Mutating a minibinder against a DUF411 domain-containing protein

The binder covered a patch of strands, neighbouring helices and loops on a DUF411 domain-containing protein from Pseudomonadota, a surface that mixes aromatic and aliphatic side chains with charged ones. Every structure and binding outcome described here was predicted by computation, and none was measured in an experiment.

Target sequence: MKPVFEKSLPRRSALGLIGAGALALLSPAARAAAAPSREITIYKSPYCGCCGSWTKILRKHGFEAKVFKMNDLSRVKQQAKLPGNLESCHTAVIDGYFVEGHVPVEAIEKMLTERPRIAGIAVGGMPSGSPGMPGPDPEPYDVVAYTADGRQDVYMSYR

Starting binder, 64 residues: DFDSELDYFINYYKDPDFWKKIKEFSEKDPELKKYMEKVKYGEMDEKDMKKFFKLVMKYLKKLQ

The two are predicted to dock like this:
Amino acid sequence: MKPVFEKSLPRRSALGLIGAGALALLSPAARAAAAPSREITIYKSPYCGCCGSWTKILRKHGFEAKVFKMNDLSRVKQQAKLPGNLESCHTAVIDGYFVEGHVPVEAIEKMLTERPRIAGIAVGGMPSGSPGMPGPDPEPYDVVAYTADGRQDVYMSYR
Amino acid sequence: DFDSELDYFINYYKDPDFWKKIKEFSEKDPELKKYMEKVKYGEMDEKDMKKFFKLVMKYLKKLQ
């Protein structure tokens, strides 16, 4: 008979349980429900089928898209402070940012993580090979960050 | 009018609880819930959007 090792449950075992419980409350995993909003509102032209393809890609990646079709997007783009050279066939709003055109999910997620002081990000036009724009010859394109006062910088490049 | 309602919706990012509030109202209003499901799982045309925005604005004014 040797119940001796049962007494080796030191006071640290109880402290470990308490510590684990506290870590779980403070851990990023316990805070995953407070992750950045993935609710995105999309204003699109009814004449753009590629906007629908882009929306499906977003939904596949866990974005909760609300889609409104409008004949005239000029008021939405004006409110976005969108430079004219960056215009595309849809304008979206997510978690304090504007997203113009066929922006890759990777770029949207980077922006939501980094929280840059910008108005939004954009892919001007509809480059072949951008998300939702299939084509035989993909074009290189940039995702451009822009500010409300009109500054523009390349945010990400796709070649 | 619709233009002012549209401006409010475009700027919803200034209210981080906007869609949470609308979802809460929809739990008590079957018509609003129908619109919320349509826009979440589909696309809303401009005619339905005008009706939806008007209904949403009615509820948001009650919070004032």

In the starting model, the binder's first helix lay against target Tyr43, Arg75, Val76, Gln79 and Phe98. Binder Met49, Phe52 and Phe53 gathered around target Phe68, while binder Met44 paired its backbone with target Val67 and Lys69. Each variant was compared with the parent sequence, meaning the best design up to that point. All mutations were in the binder.

Lys14→Arg and Val39→Ala together lowered predicted affinity. In the first helix, Lys14 had lacked a steady partner, whereas Arg14 touched target Gly96 and Phe98 and made a backbone hydrogen bond to the glycine. In the third helix, Ala39 kept valine's contacts with target Lys66 and Phe68 and added a backbone bond to target Val67. Binder Tyr13, however, lost target Gly96 and Phe98, so the arginine may simply have displaced its neighbour.

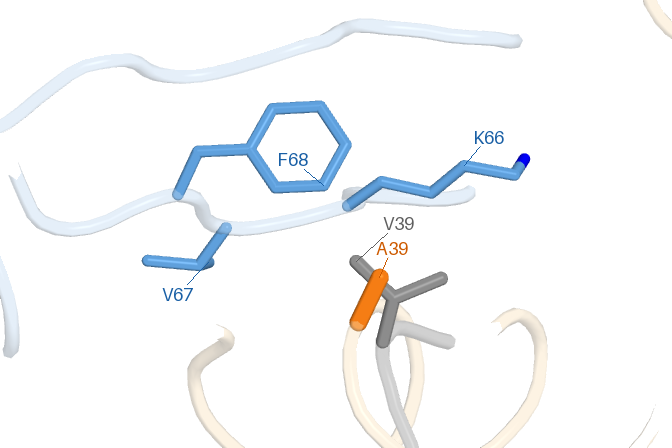
Val39→Ala beside target Lys66, Val67 and Phe68, with the old side chain in gray, the new one in orange and target residues in blue. Here and below, any dashes link polar atoms that lie close in one sampled model; the description keeps to bonds found in a majority of the models.

With Trp19→Tyr, Asp45→Glu and Glu46→His, computed binding went down sharply. Trp19, in the second helix, had rested on target Glu39 and Lys66. Glu46 had hydrogen-bonded to the backbone of target Lys69 and Asn71, while loop residue Asp45 only grazed that lysine. The variant could not be placed reliably, leaving the cause unresolved.

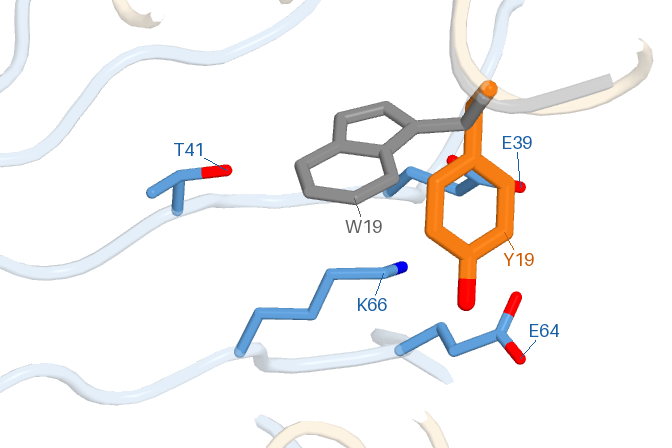
Trp19→Tyr overlaid on the parent's pose, near target Glu39, Thr41, Glu64 and Lys66.

Val39→Trp with Met49→Tyr was predicted to impair binding severely. Both original residues had touched target Phe68, and Met49, in the fourth helix, also met target Met70. No dependable pose emerged, but bulky rings plausibly overcrowded this region.

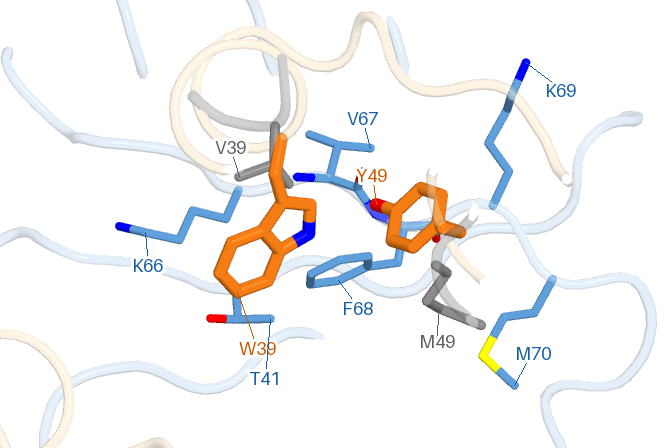
Val39→Trp and Met49→Tyr overlaid on the parent's pose, with target Lys66, Phe68 and Met70 among the residues drawn.

Glu46→Asp alone had a negative predicted effect. The shorter acid, in the fourth helix, formed salt bridges with target Lys44 and Lys69 in place of the bonds to the backbone of target Lys69 and Asn71. The binder also sat differently, and the new charge pairs apparently did not compensate for the arrangement it had left.

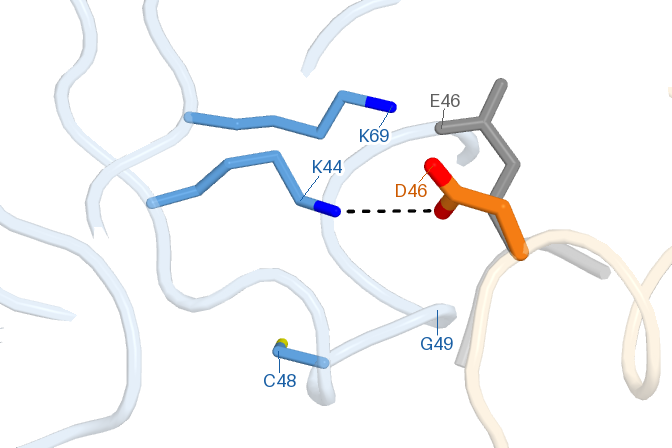
Glu46→Asp near target Lys44 and Lys69, with the old binder overlaid on the new pose.

Phe53→Gln made predicted affinity fall steeply. The phenylalanine had leaned from the fourth helix onto target Phe68, and with glutamine the complex had no reliable arrangement. A polar amide is probably a poor substitute for a ring in this hydrophobic cluster.

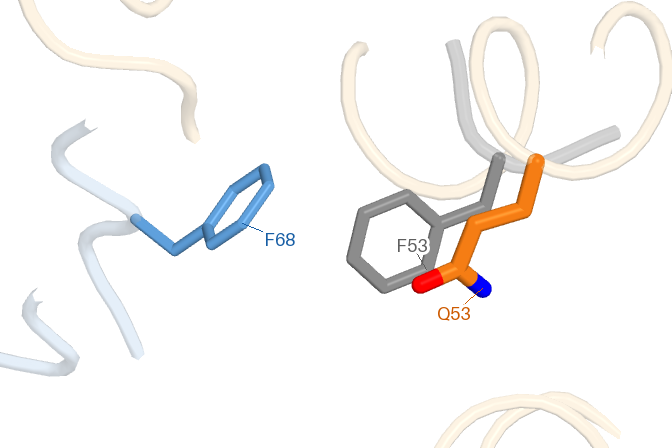
Phe53→Gln beside target Phe68.

Tyr13→Asp, Val39→Ala and Leu55→Ile made predicted affinity rise steeply. In the first helix, Tyr13 had lain against target Val93, Gly96 and Phe98. Asp13 kept the valine contact and hydrogen-bonded to target Thr41 and Tyr43, whose hydroxyls suit a carboxylate, while binder Lys14 took over target Gly96 and Phe98. Ala39 again bonded to the backbone of target Val67, perhaps because a small side chain allows a closer approach. Position 55 had no steady contact before or after. No mutation could be credited alone, and all three entered the parent sequence.

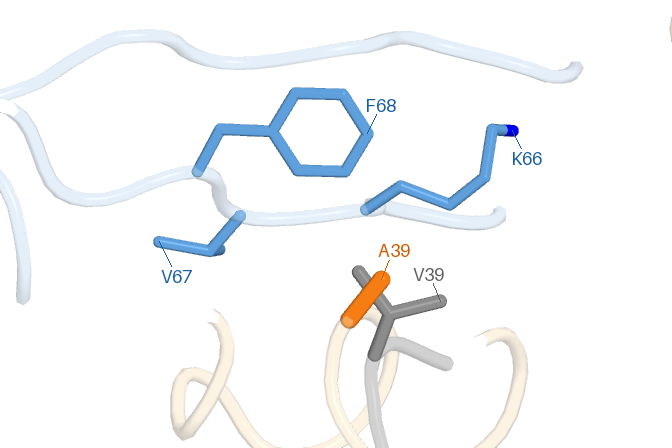
Val39→Ala with target Lys66, Val67 and Phe68.

The predicted effect of Ile10→Ser with Lys23→Glu was strongly negative. Ile10, in the first helix, had nestled against target Val76, Gln79 and Phe98, but serine touched only target Tyr43. Reversing the charge at position 23, in the second helix, removed salt bridges to target Glu39 and Glu64. Lost hydrophobic packing, charge repulsion or both could have been responsible.

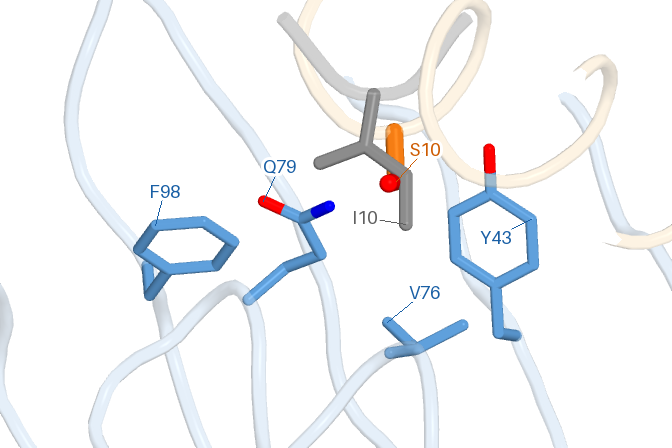
Ile10→Ser among target Tyr43, Val76, Gln79 and Phe98.

Phe25→Trp and Leu63→Ala were predicted to improve binding, and both were carried forward. Neither position, in the second and fourth helices respectively, contacted the target steadily before or after. Elsewhere, binder Trp19 and Phe53 gained contact with target Phe68, and Trp19 hydrogen-bonded to target Thr41, although binder Asp13 lost its bond to target Tyr43. The benefit may have come indirectly, through the way the helices settled together.

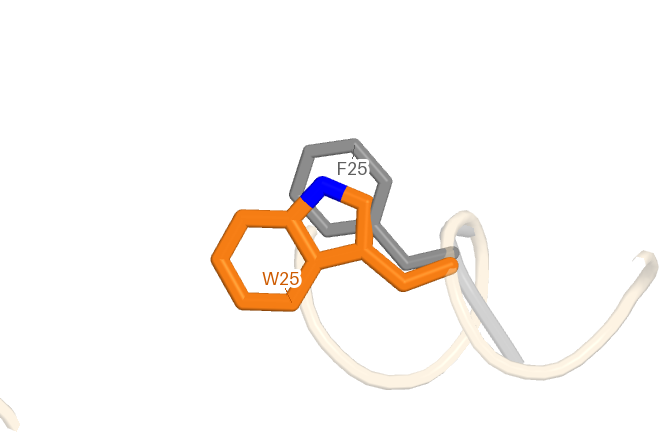
Phe25→Trp, with no target residue near enough to be drawn.

After Phe53→Trp, computed binding went far down. Tryptophan did not hold phenylalanine's contact with target Phe68, and binder Phe2 and Asp3 lost target Met70 and Arg75, respectively. Taken with the glutamine variant, this suggested that position 53 needed a particular size and shape as well as hydrophobic character.

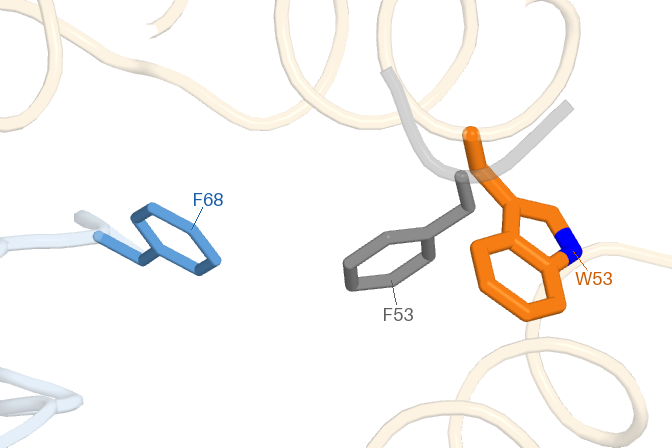
Phe53→Trp beside target Phe68.

A variant carrying Leu6→Ile, Ile10→Val and Glu46→His showed a large fall in predicted affinity. Leu6, in the first helix, had reached target Tyr43, Met70 and Arg75, while isoleucine kept only the methionine. Val10 traded target Val76 for Tyr43, and His46 lost glutamate's contacts with target Met70 and Asn71. Even conservative swaps altered the packing, though their cost could not be separated from that of the histidine.

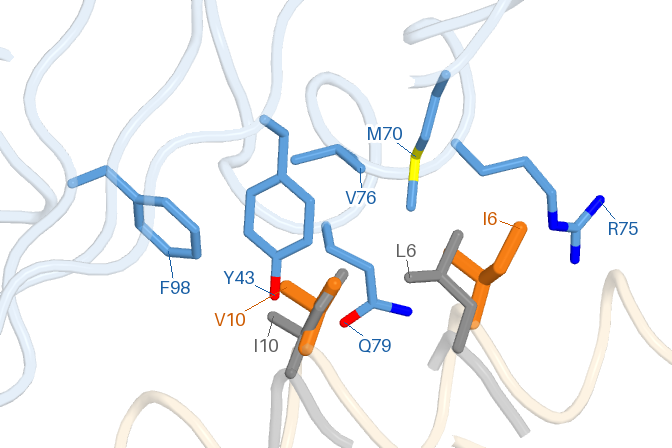
Ile10→Val and Leu6→Ile with target Tyr43, Met70, Arg75, Val76, Gln79 and Phe98.

Pro16→Glu with Lys23→Leu was predicted to impair binding. The loop proline had only brushed target Ser37 and Asp95, and glutamate put a negative charge near that aspartate, where repulsion was likely. Leucine, being uncharged, also gave up the salt bridges to target Glu39 and Glu64.

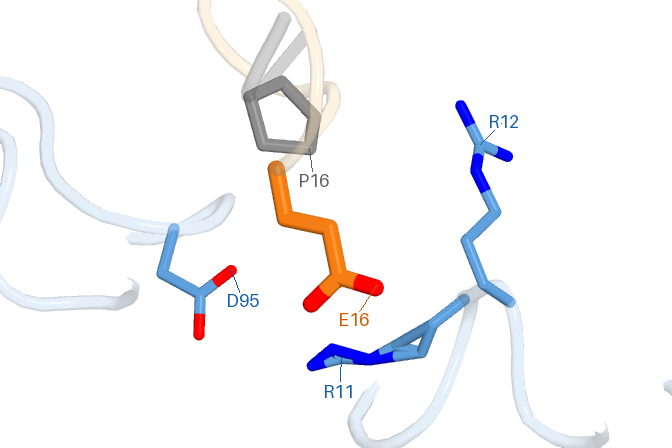
Pro16→Glu with target Arg11, Arg12 and Asp95.

For Phe9→Gln and Trp19→Arg, the predicted effect was strongly negative. Gln9, in the first helix, still touched target Phe68. Arg19 formed a salt bridge with target Glu39 but lost tryptophan's packing against target Lys66 and Phe68 and its hydrogen bond to target Thr41. A charge pair seemed a poor exchange for the broad indole ring, although removing the ring at position 9 may also have mattered.

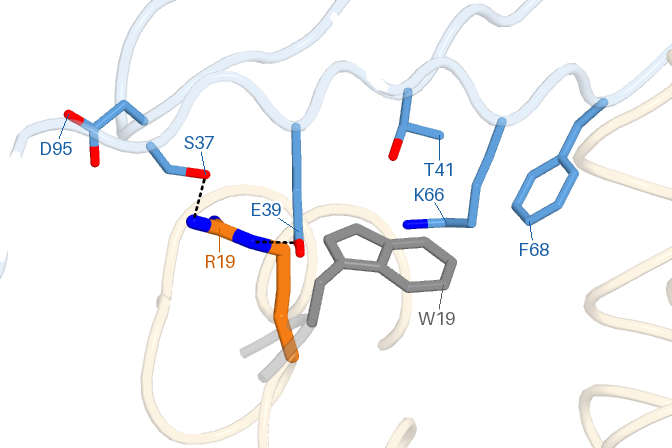
Trp19→Arg near target Glu39, Thr41, Lys66 and Phe68.

Predicted affinity fell greatly with Leu6→Ala, Lys23→Tyr and Gly42→Val. Of leucine's former partners, Ala6 only skimmed target Met70. Tyr23 replaced the lysine's salt bridges with a hydrogen bond and packing at target Glu39. In the loop, Val42 lost glycine's backbone hydrogen bond to target Lys69, possibly because a branched residue restricts the turn.

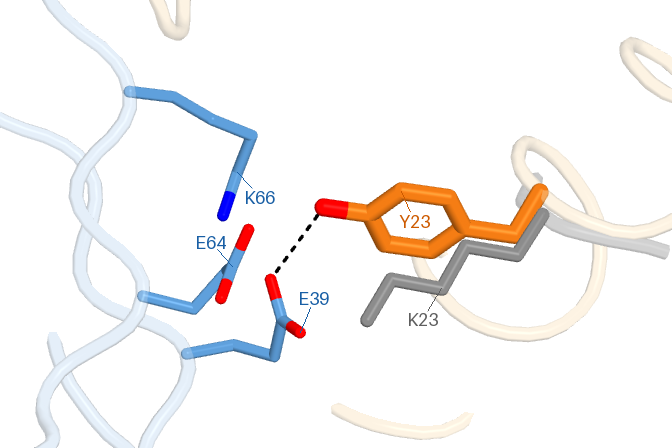
Lys23→Tyr with target Glu39, Glu64 and Lys66.

Phe2→Ile with Lys40→Arg sent computed binding down. Arg40, in the third helix, preserved the backbone hydrogen bond to target Arg59, while Ile2, near the start of the chain, lost phenylalanine's contact with target Met70. That loss was the more visible explanation, though neither mutation was tested alone.

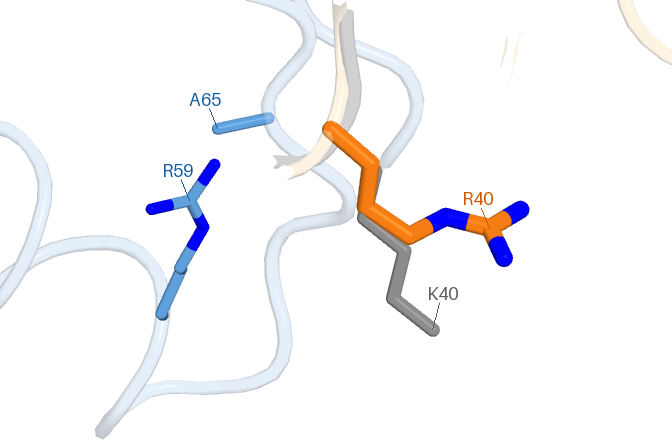
Lys40→Arg with target Arg59 and Ala65.

Met36→Tyr sent computed binding up, and it joined the parent sequence. Methionine had made no steady contact from the third helix, whereas tyrosine lay against target Lys66, whose long aliphatic stem suits a flat ring. Binder Lys40 also gained contact with that lysine. The salt bridges from binder Lys23 to target Glu39 and Glu64 disappeared, suggesting that they were dispensable in this setting.

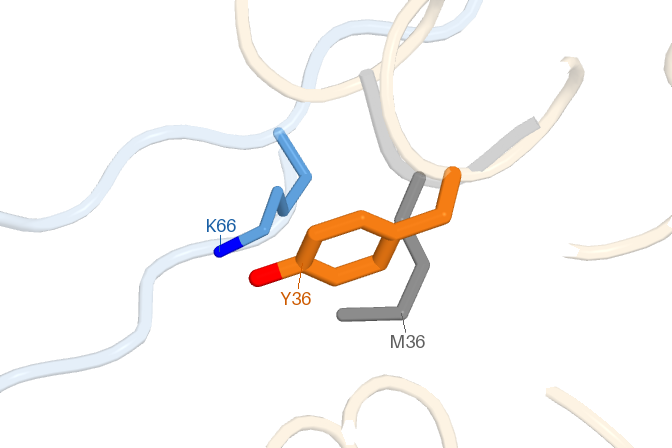
Met36→Tyr beside target Lys66.

Phe9→Val and Asp45→Trp had a negative predicted effect. Trp45 reached from its loop onto target Pro46 and Lys69, where aspartate had hardly engaged the lysine. Val9, however, lost target Phe68 and only grazed target Tyr43. Extra packing at the edge apparently did not repay a loss in the aromatic cluster.

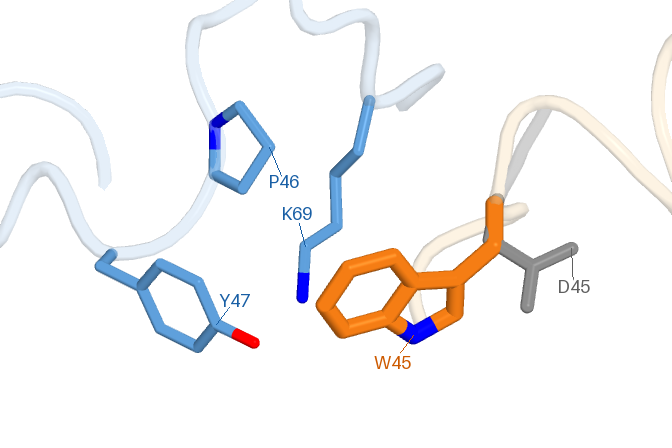
Asp45→Trp with target Pro46, Tyr47 and Lys69.

Leu6→Phe, Asp13→Phe and Ala39→Tyr were predicted to impair binding greatly. In the parent sequence, Leu6 had fitted against target Tyr43, Arg75 and Val76, Asp13 had hydrogen-bonded to target Thr41, and Ala39 had paired with the backbone of target Val67. The variant gave no trustworthy pose, so crowding by the larger rings remained an inference.

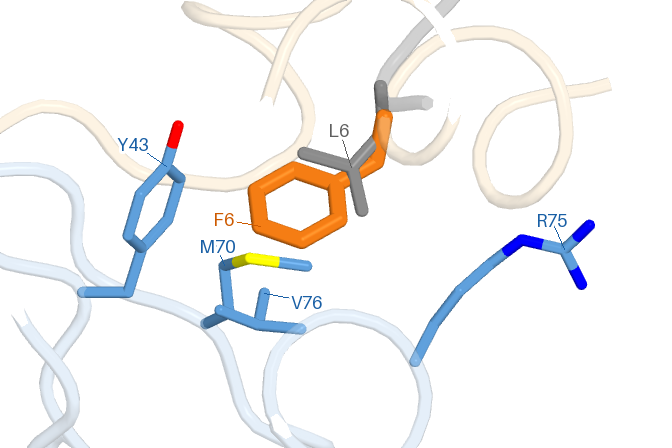
Leu6→Phe overlaid on the parent's pose, with target Tyr43, Met70, Arg75 and Val76.

The best design overall carried Tyr13→Asp, Phe25→Trp, Met36→Tyr, Val39→Ala, Leu55→Ile and Leu63→Ala. Its predicted binding was far better than that of the starting design, and its interface was modelled with confidence.

Final sequence: DFDSELDYFINYDKDPDFWKKIKEWSEKDPELKKYYEKAKYGEMDEKDMKKFFKIVMKYLKKAQ

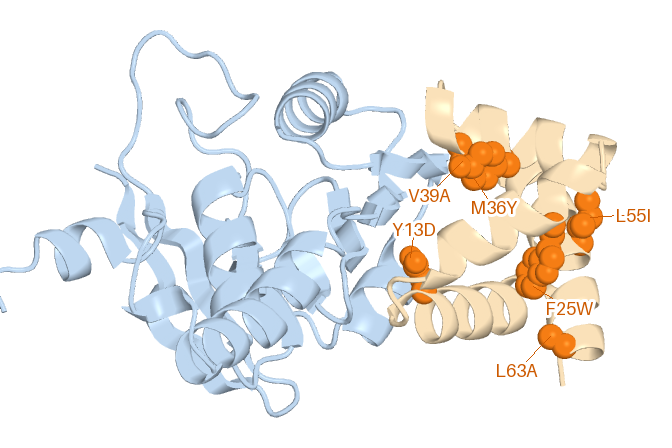
The whole final complex, with the target in pale blue, the binder in pale orange and side chains that differ from the start as orange spheres.

The predictions favored a closely fitted hydrophobic cluster around target Phe68, built from binder Phe9, Trp19, Met44, Met49, Phe52 and Phe53. The evidence was clearest at position 53, where phenylalanine far outperformed both glutamine and tryptophan. Along the first helix, they favored Leu6 and Ile10 against the patch around target Val76, Phe2 on target Met70, and acidic residues at positions 7 and 13, facing target Arg75 and Thr41, respectively.

They also favored tyrosine at position 36 against target Lys66, and backbone pairing with target Val67 and Lys69 through binder Ala39, Met44 and Glu46, with position 39 kept small. Shortening Glu46 was disfavored on its own. On the less direct evidence of combined mutations, the changes to avoid were large rings at position 39, smaller side chains at 6, 9 or 10, replacement of Trp19, and an acid next to target Asp95. New salt bridges did not rescue predicted binding in variants that gave up central packing or backbone hydrogen bonds.